Biochemist: What stands out at this site is an arginine on one of the target's helices, held by the backbone of a nanobody loop. The target is a DUF4351 domain-containing protein from Streptomyces, possibly just one domain of it.

The target sequence is MSALLNFFRSEHAQRAFAEARAEGQAEGQAAKGAKNVLRVLSLRGLEATPETRERIEACKDLDLLDAWLDRAVTASRVEDLFVDG

The starting nanobody is QVQLQESGGGLVQPGGSLRLSCAASGSTSGILETGWYRQPPGKQREWVATIDKNGYLSYADSVKGRFAISRDNAKNTVYLQMNDLKPEDTAVYYCNAMFRRSASWGQGTQVTVSS

Folding the sequences together gives this model.
Amino acid sequence: MSALLNFFRSEHAQRAFAEARAEGQAEGQAAKGAKNVLRVLSLRGLEATPETRERIEACKDLDLLDAWLDRAVTASRVEDLFVDG
Amino acid sequence: QVQLQESGGGLVQPGGSLRLSCAASGSTSGILETGWYRQPPGKQREWVATIDKNGYLSYADSVKGRFAISRDNAKNTVYLQMNDLKPEDTAVYYCNAMFRRSASWGQGTQVTVSS
């Protein structure tokens, strides 16, 4: 019983570390994605409001950030990121 | 192709509550996020709240703490619970479903907050 419990606790610890690393990597990718969206907007002369900047920076969905990045390349207005342009 | 139908709008007193519904029909599998936008009288459309495909919720500053967005996947319906309504919340509320390269809008539902 003790050996099995120690094994499960060690396996739980390893899983917790792996999960924390994966979360940190995903959050880092999302933060970089958000910075890229804002950078493209800035390079195109489209100034995001503080609210819009926060909305983009808070996003954790990499697919959504990729979609916003693609839209930022052709947007005429910042709103075009979020709705049909 | 997705069709969106809003419902639940109406006339309400300040401090009151309403729940808006956005029912989606058709192909919903490509939706990246669904949300609510509003157009106050004589003003441009503004963002209210969104829920992404993973369930992450986001709110405009003007509605935080008063509005709550939620989703029922079995009914393909997104809800906006609006509490502590104020006259400045008066607007036509639109549901939007965003796809990677397109979006779909509902036709809108009127919310009027007046004494």

Structural biologist: Every structure and binding effect here is a computer prediction, not a measurement. Numbering runs sequentially along each chain, without an antibody scheme. That arginine is the target's Arg71, and the loop is CDR3. Elsewhere on this mostly helical site, CDR1 reaches the target's Arg55, and CDR2 faces its acidic Asp61 and Asp63.

Biochemist: Starting in the nanobody's CDR3, how would Ala103Pro change the interaction with the target?

Structural biologist: It is predicted to weaken it greatly. Ala103 rests against the target's Val83, and its backbone hydrogen-bonds to the target's Asp84. With proline, no reliable complex emerges. Its ring restricts the backbone, perhaps forcing an unsuitable loop shape.

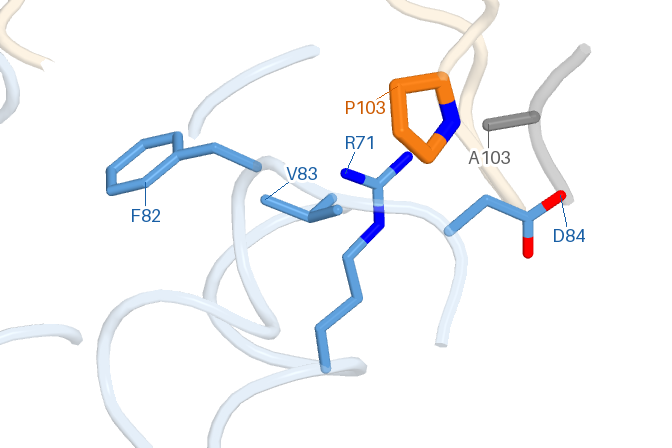
Ala103Pro near the target's Val83 and Asp84, with the old side chain gray, the new one orange and target residues blue. Dashes in these pictures mark polar contacts in a single prediction; the text counts only contacts that most of the models share.

Biochemist: What's the binding outcome of Thr50Ile, in CDR2?

Structural biologist: A predicted reduction. Thr50 only grazes the target's Arg55, and the variant has no dependable placement. A larger, wholly nonpolar side chain may sit poorly beside that charge.

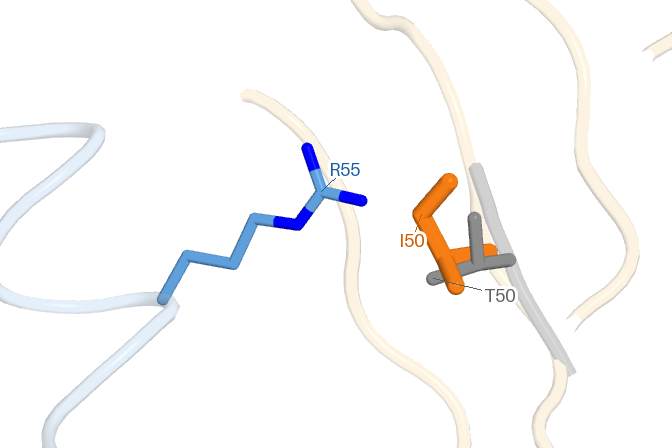
Thr50Ile beside the target's Arg55.

Biochemist: Give a verdict on Asn96Arg in CDR3: tighter, looser or the same?

Structural biologist: Much looser, by prediction. Asn96 lightly touches the target's Phe82 and Val83, and the variant cannot be docked convincingly. A long, charged side chain plausibly fits badly against that hydrophobic patch.

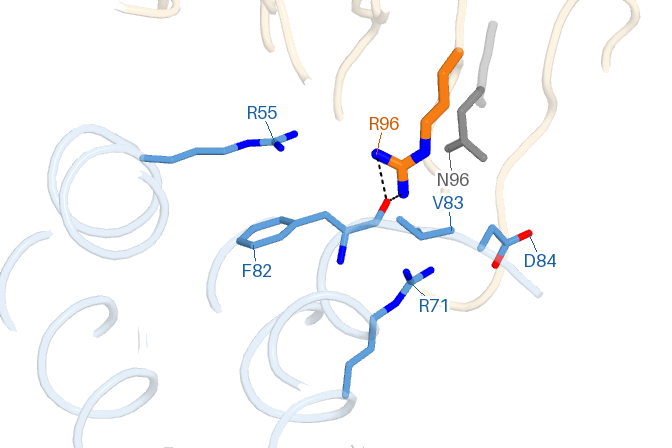
Asn96Arg with the target's Arg55, Arg71, Phe82 and Val83.

Biochemist: How would Leu32Phe, Asp52Lys and Ser102Glu, one in each CDR, affect the interaction?

Structural biologist: They are expected to weaken it severely. In the incumbent, our best design so far, Leu32 brushes the target's Asp63, Leu64 and Ala67, Asp52 lies near its like-charged Asp61, and Ser102's backbone bonds to its Arg71. Lysine could relieve the charge conflict, but the variant's position is uncertain, and no single change can be blamed.

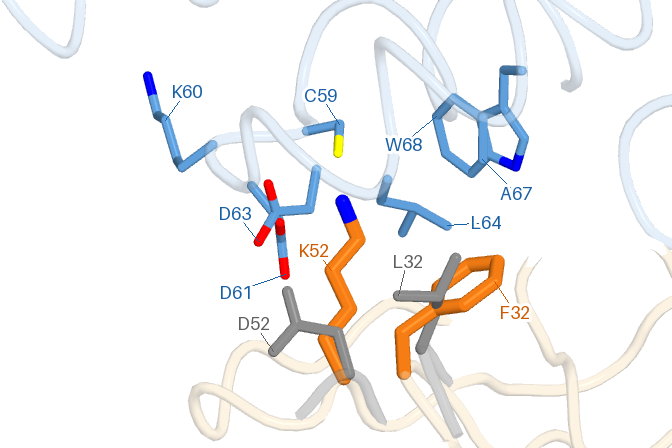
Leu32Phe and Asp52Lys laid onto the earlier design's pose, near the target's Asp61, Asp63, Leu64 and Ala67.

Biochemist: What's the outcome of Lys53Arg, in CDR2?

Structural biologist: No meaningful predicted shift, so the incumbent stays. Both side chains form salt bridges with the target's Asp61 and Asp63 and lie against Asp63. Either long, positive residue seems to suit this acidic spot.

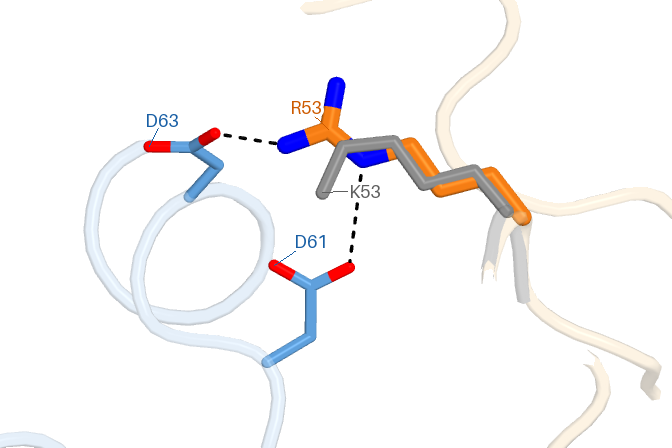
Lys53Arg with the target's Asp61 and Asp63.

Biochemist: And your verdict on Leu32Gly, Phe99Ser and Ser102Leu together?

Structural biologist: Far looser in the prediction. The backbones of Phe99 and Ser102 bond to the target's Arg71, while Leu32 skims the same helix. No trustworthy arrangement remains. Losing large side chains at 32 and 99 might unsettle the loops, though the effects can't be separated.

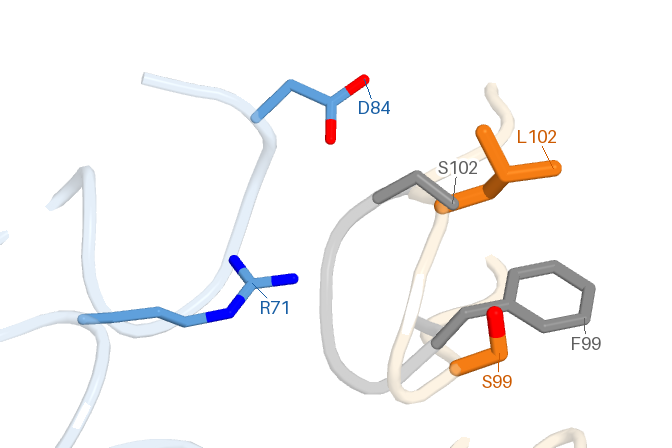
Ser102Leu and Phe99Ser laid onto the earlier design's pose, beside the target's Arg71 and Asp84.

Biochemist: How would Asp52Glu, Asn96Gln and Phe99Tyr change things?

Structural biologist: They would sharply weaken predicted binding, leaving no credible complex. Glutamate keeps the negative charge facing the target's Asp61, glutamine lengthens the residue by its Phe82 and Val83, and tyrosine adds a hydroxyl in the stretch holding its Arg71. Each is conservative, but each adds bulk, and the culprit is unclear.

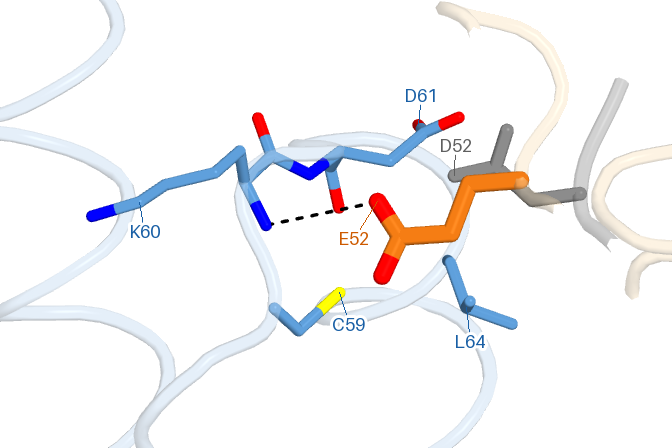
Asp52Glu with the target's Cys59, Lys60, Asp61 and Leu64.

Biochemist: What comes of Asp52Tyr alone?

Structural biologist: A large predicted reduction. Tyrosine removes the negative charge near the target's Asp61, yet the nanobody finds no convincing fit. I infer that the space is too tight for an aromatic ring.

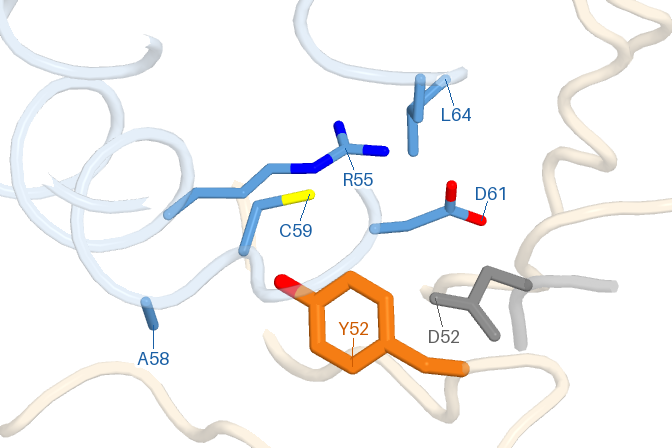
Asp52Tyr with the target's Arg55, Ala58, Asp61 and Leu64.

Biochemist: Tighter, looser or the same for Ala103Ser, in CDR3?

Structural biologist: Tighter, by prediction, and it becomes the incumbent. Alanine's packing against the target's Val83 and its backbone bond to Asp84 give way to light contact with both, so the contacts don't explain the gain. Unlike proline, serine is small and leaves the backbone free, which may be why it is tolerated.

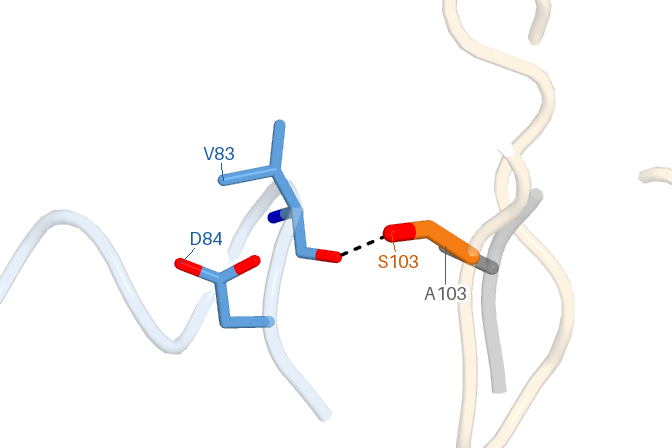
Ala103Ser beside the target's Val83 and Asp84.

Biochemist: With Ser103 carried forward, how would Arg101Tyr in CDR3 alter the interaction?

Structural biologist: It is predicted to weaken it. Arg101 hardly meets the target's Arg71, whereas tyrosine hydrogen-bonds to the target's Asp70. The loss isn't evident from these contacts, and an added hydrogen bond is no guarantee of a better design.

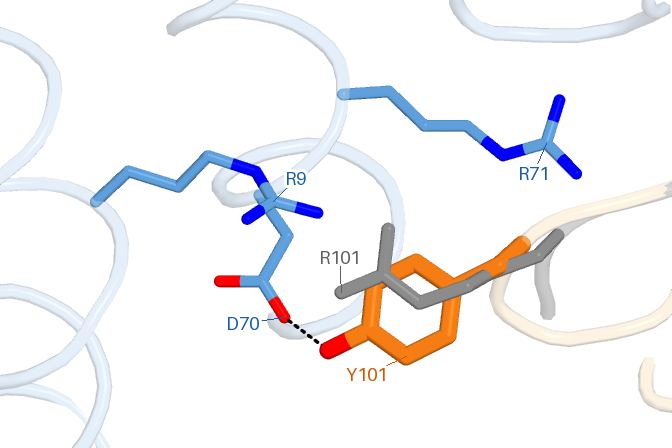
Arg101Tyr with the target's Arg9, Asp70 and Arg71.

Biochemist: What's the outcome of Leu32Ile, Asn54Gln and Ser102Asp?

Structural biologist: A steep predicted reduction. In the incumbent, Leu32 leans on the target's Leu64, Asn54 hydrogen-bonds to its Asp61, and Ser102's backbone holds its Arg71. The variant has no well-defined placement. This and the earlier glutamate make an acid at 102 suspect, but neither comes alone.

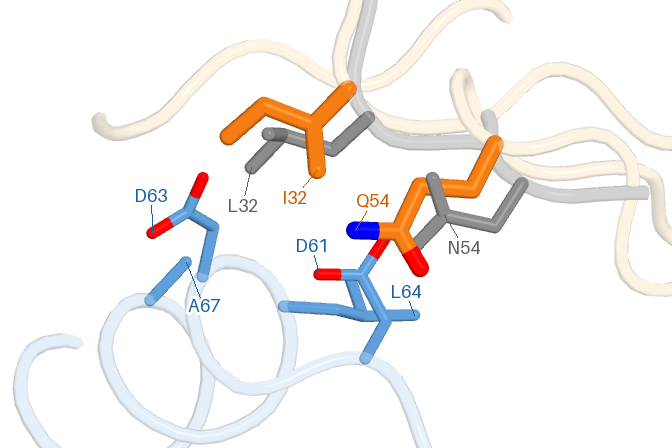
Leu32Ile and Asn54Gln near the target's Asp61, Asp63, Leu64 and Ala67.

Biochemist: Your verdict on Asp52Asn, in CDR2?

Structural biologist: Predicted tighter, making it the new incumbent. Asparagine lightly touches the target's Asp61 and Leu64, without aspartate's like-charge conflict with Asp61. It probably helps by removing the charge while keeping the size, which tyrosine does not. The gain comes despite the nanobody's framework Arg45 now lying near the target's Arg77, another like charge.

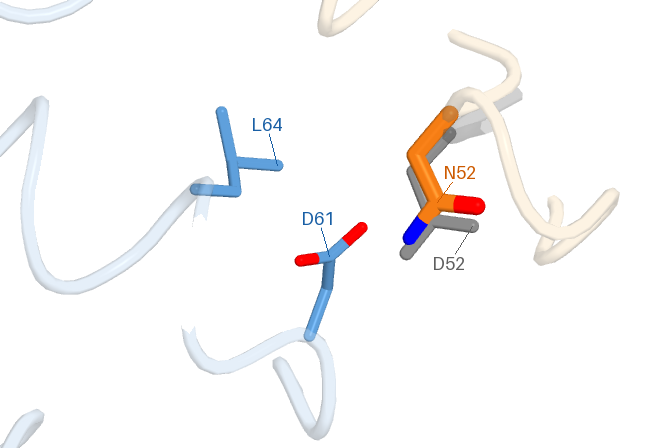
Asp52Asn with the target's Asp61 and Leu64.

Biochemist: On top of Ser103 and Asn52, how would Tyr56Glu in CDR2, with Met98Leu and Ser102Val in CDR3, change the interaction?

Structural biologist: They are expected to strengthen it, and all three are carried forward. Tyr56 only skims the target's Ala58, whereas Glu56 lies against the target's Lys60 and hydrogen-bonds to its backbone. Met98 nestles against the target's Leu64, Trp68, Arg71 and Phe82; Leu98 touches these more lightly and also reaches Leu81 and Val83. Val102 keeps the backbone bond to Arg71.

Meanwhile, the nanobody's Asn54 trades its hydrogen bond to the target's Asp61 for packing, and its Arg45 loses a salt bridge to the target's Glu79. An acid beside a lysine is chemically appealing, but no single change can take the credit.

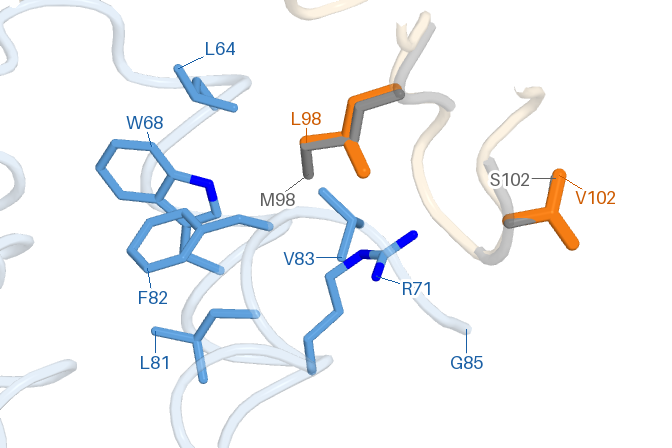
Met98Leu and Ser102Val with the target's Leu64, Trp68, Arg71, Phe82 and Val83.

Biochemist: What's the binding outcome of Asn54Tyr, in CDR2?

Structural biologist: A large drop in predicted binding. Asn54 sits against the target's Asp61, and with tyrosine the complex is no longer reliably placed. The rigid ring may crowd that target loop.

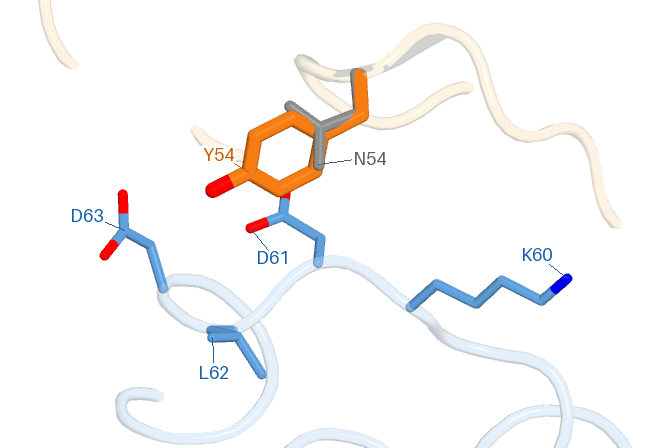
Asn54Tyr laid onto the earlier design's pose, near the target's Lys60, Asp61 and Asp63.

Biochemist: And Asn54Gln: tighter, looser or the same?

Structural biologist: About the same by prediction, so Asn54 stays. Glutamine also rests on the target's Asp61. The nanobody's Lys53 loses its salt bridge to that residue and its packing against Asp63, while Arg45 regains the bridge to the target's Glu79. Either amide appears to fit where a ring does not.

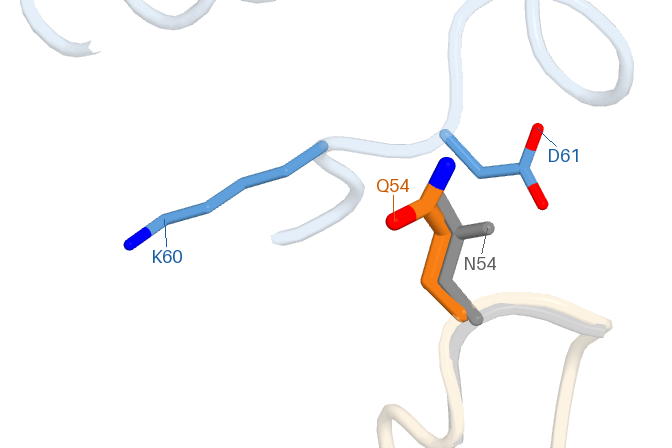
Asn54Gln beside the target's Lys60 and Asp61.

Biochemist: How would Asn52Asp, Phe99Arg and Val102Ser affect the interaction?

Structural biologist: They are predicted to weaken it greatly. Asp52 restores the like charge beside the target's Asp61, positions 99 and 102 lose their backbone bonds to its Arg71, and Glu56 lets go of its Lys60. The nanobody's Arg45 gains bonds to the target's Glu79 and Gly85, and Asn54 bonds to Asp61 again, apparently without compensating. The earlier single change implicates Asp52, but the others may contribute.

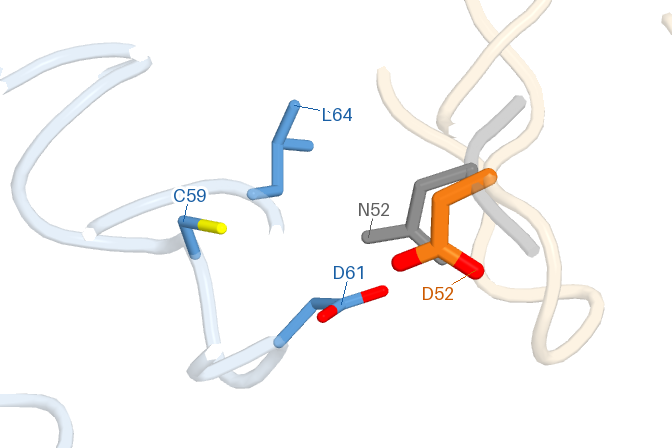
Asn52Asp with the target's Cys59, Asp61 and Leu64.

Biochemist: What's the outcome of Leu32Val, in CDR1?

Structural biologist: A predicted reduction. Leu32 brushes the target's Asp61, Asp63, Leu64 and Ala67, while valine settles against Leu64. The nanobody's Lys53 swaps its salt bridge with the target's Asp61 for a backbone bond, and a backbone bond to the target's Arg71 passes from Arg100 to Arg101. Leucine's shape may help position the neighboring loops.

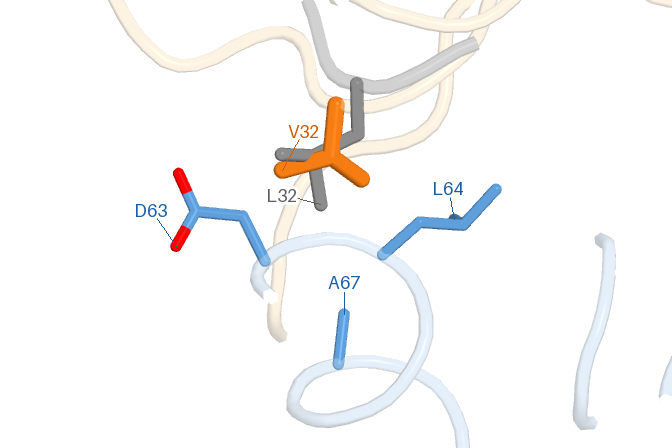
Leu32Val with the target's Asp63, Leu64 and Ala67.

Biochemist: Give a verdict on Glu33Leu, also in CDR1.

Structural biologist: Much looser, as modelled. Glu33 forms a salt bridge with the target's Arg55 and lies against its Leu64. Leucine could supply packing but no charge, and no dependable complex results. The salt bridge is probably an anchor.

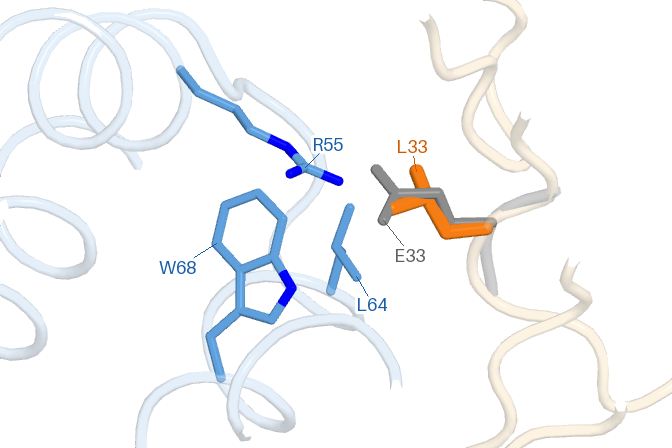
Glu33Leu laid onto the earlier design's pose, with the target's Arg55, Leu64 and Trp68.

Biochemist: How would Arg100Asp, in CDR3, change the interaction?

Structural biologist: It is expected to weaken it severely. Arg100 lies on the target's Ala67, forms a salt bridge with its Asp70 and bonds through the backbone to its Arg71. The variant has no convincing fit, plausibly because a short acid turns attraction to Asp70 into repulsion.

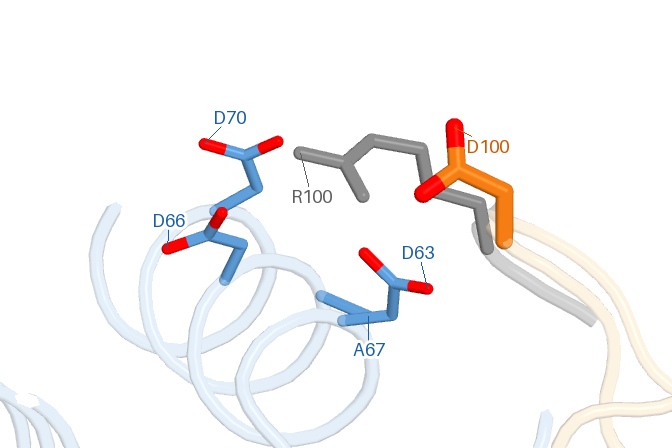
Arg100Asp with the target's Asp63, Asp66, Ala67 and Asp70.

Biochemist: Which design is best overall?

Structural biologist: The one carrying Asp52Asn, Tyr56Glu, Met98Leu, Ser102Val and Ala103Ser. It is predicted to bind far better than the start, with a confidently modelled interface.

Its sequence is QVQLQESGGGLVQPGGSLRLSCAASGSTSGILETGWYRQPPGKQREWVATINKNGELSYADSVKGRFAISRDNAKNTVYLQMNDLKPEDTAVYYCNALFRRVSSWGQGTQVTVSS

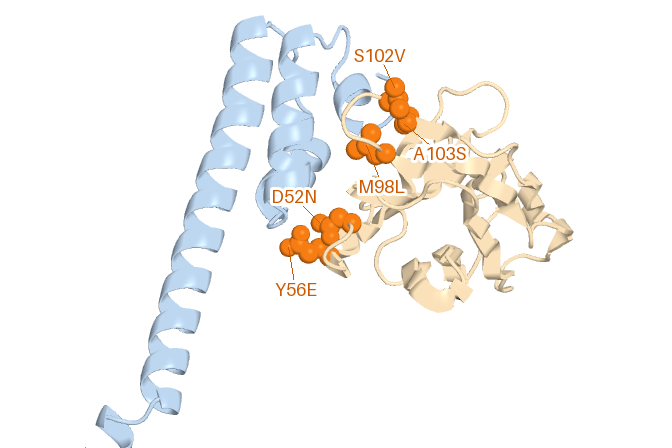
The whole final complex, with the target pale blue, the nanobody pale orange and side chains that differ from the start as orange spheres.

Biochemist: So what does this target want from a binder?

Structural biologist: The predictions favor matched charges: Glu33 against the target's Arg55, lysine or arginine at 53 against its Asp61 and Asp63, and Arg100 against its Asp70. They favor a CDR3 whose backbone holds the target's Arg71 from positions 99, 100 and 102, with serine at 103. The framework contributes too, though it goes unvaried: Tyr37 and Trp47 meet the target's Arg55, and Tyr37 and Trp105 join CDR3's Asn96 around its Val83.

Near the target's Asp61, they favor small, neutral asparagine at 52 and an amide at 54, with leucine kept at 32. Glu56, Leu98 and Val102 are supported only as a set. They disfavor acids at 52 or 100, tyrosine at 52, 54 or 101, leucine at 33, isoleucine at 50, arginine at 96 and proline at 103.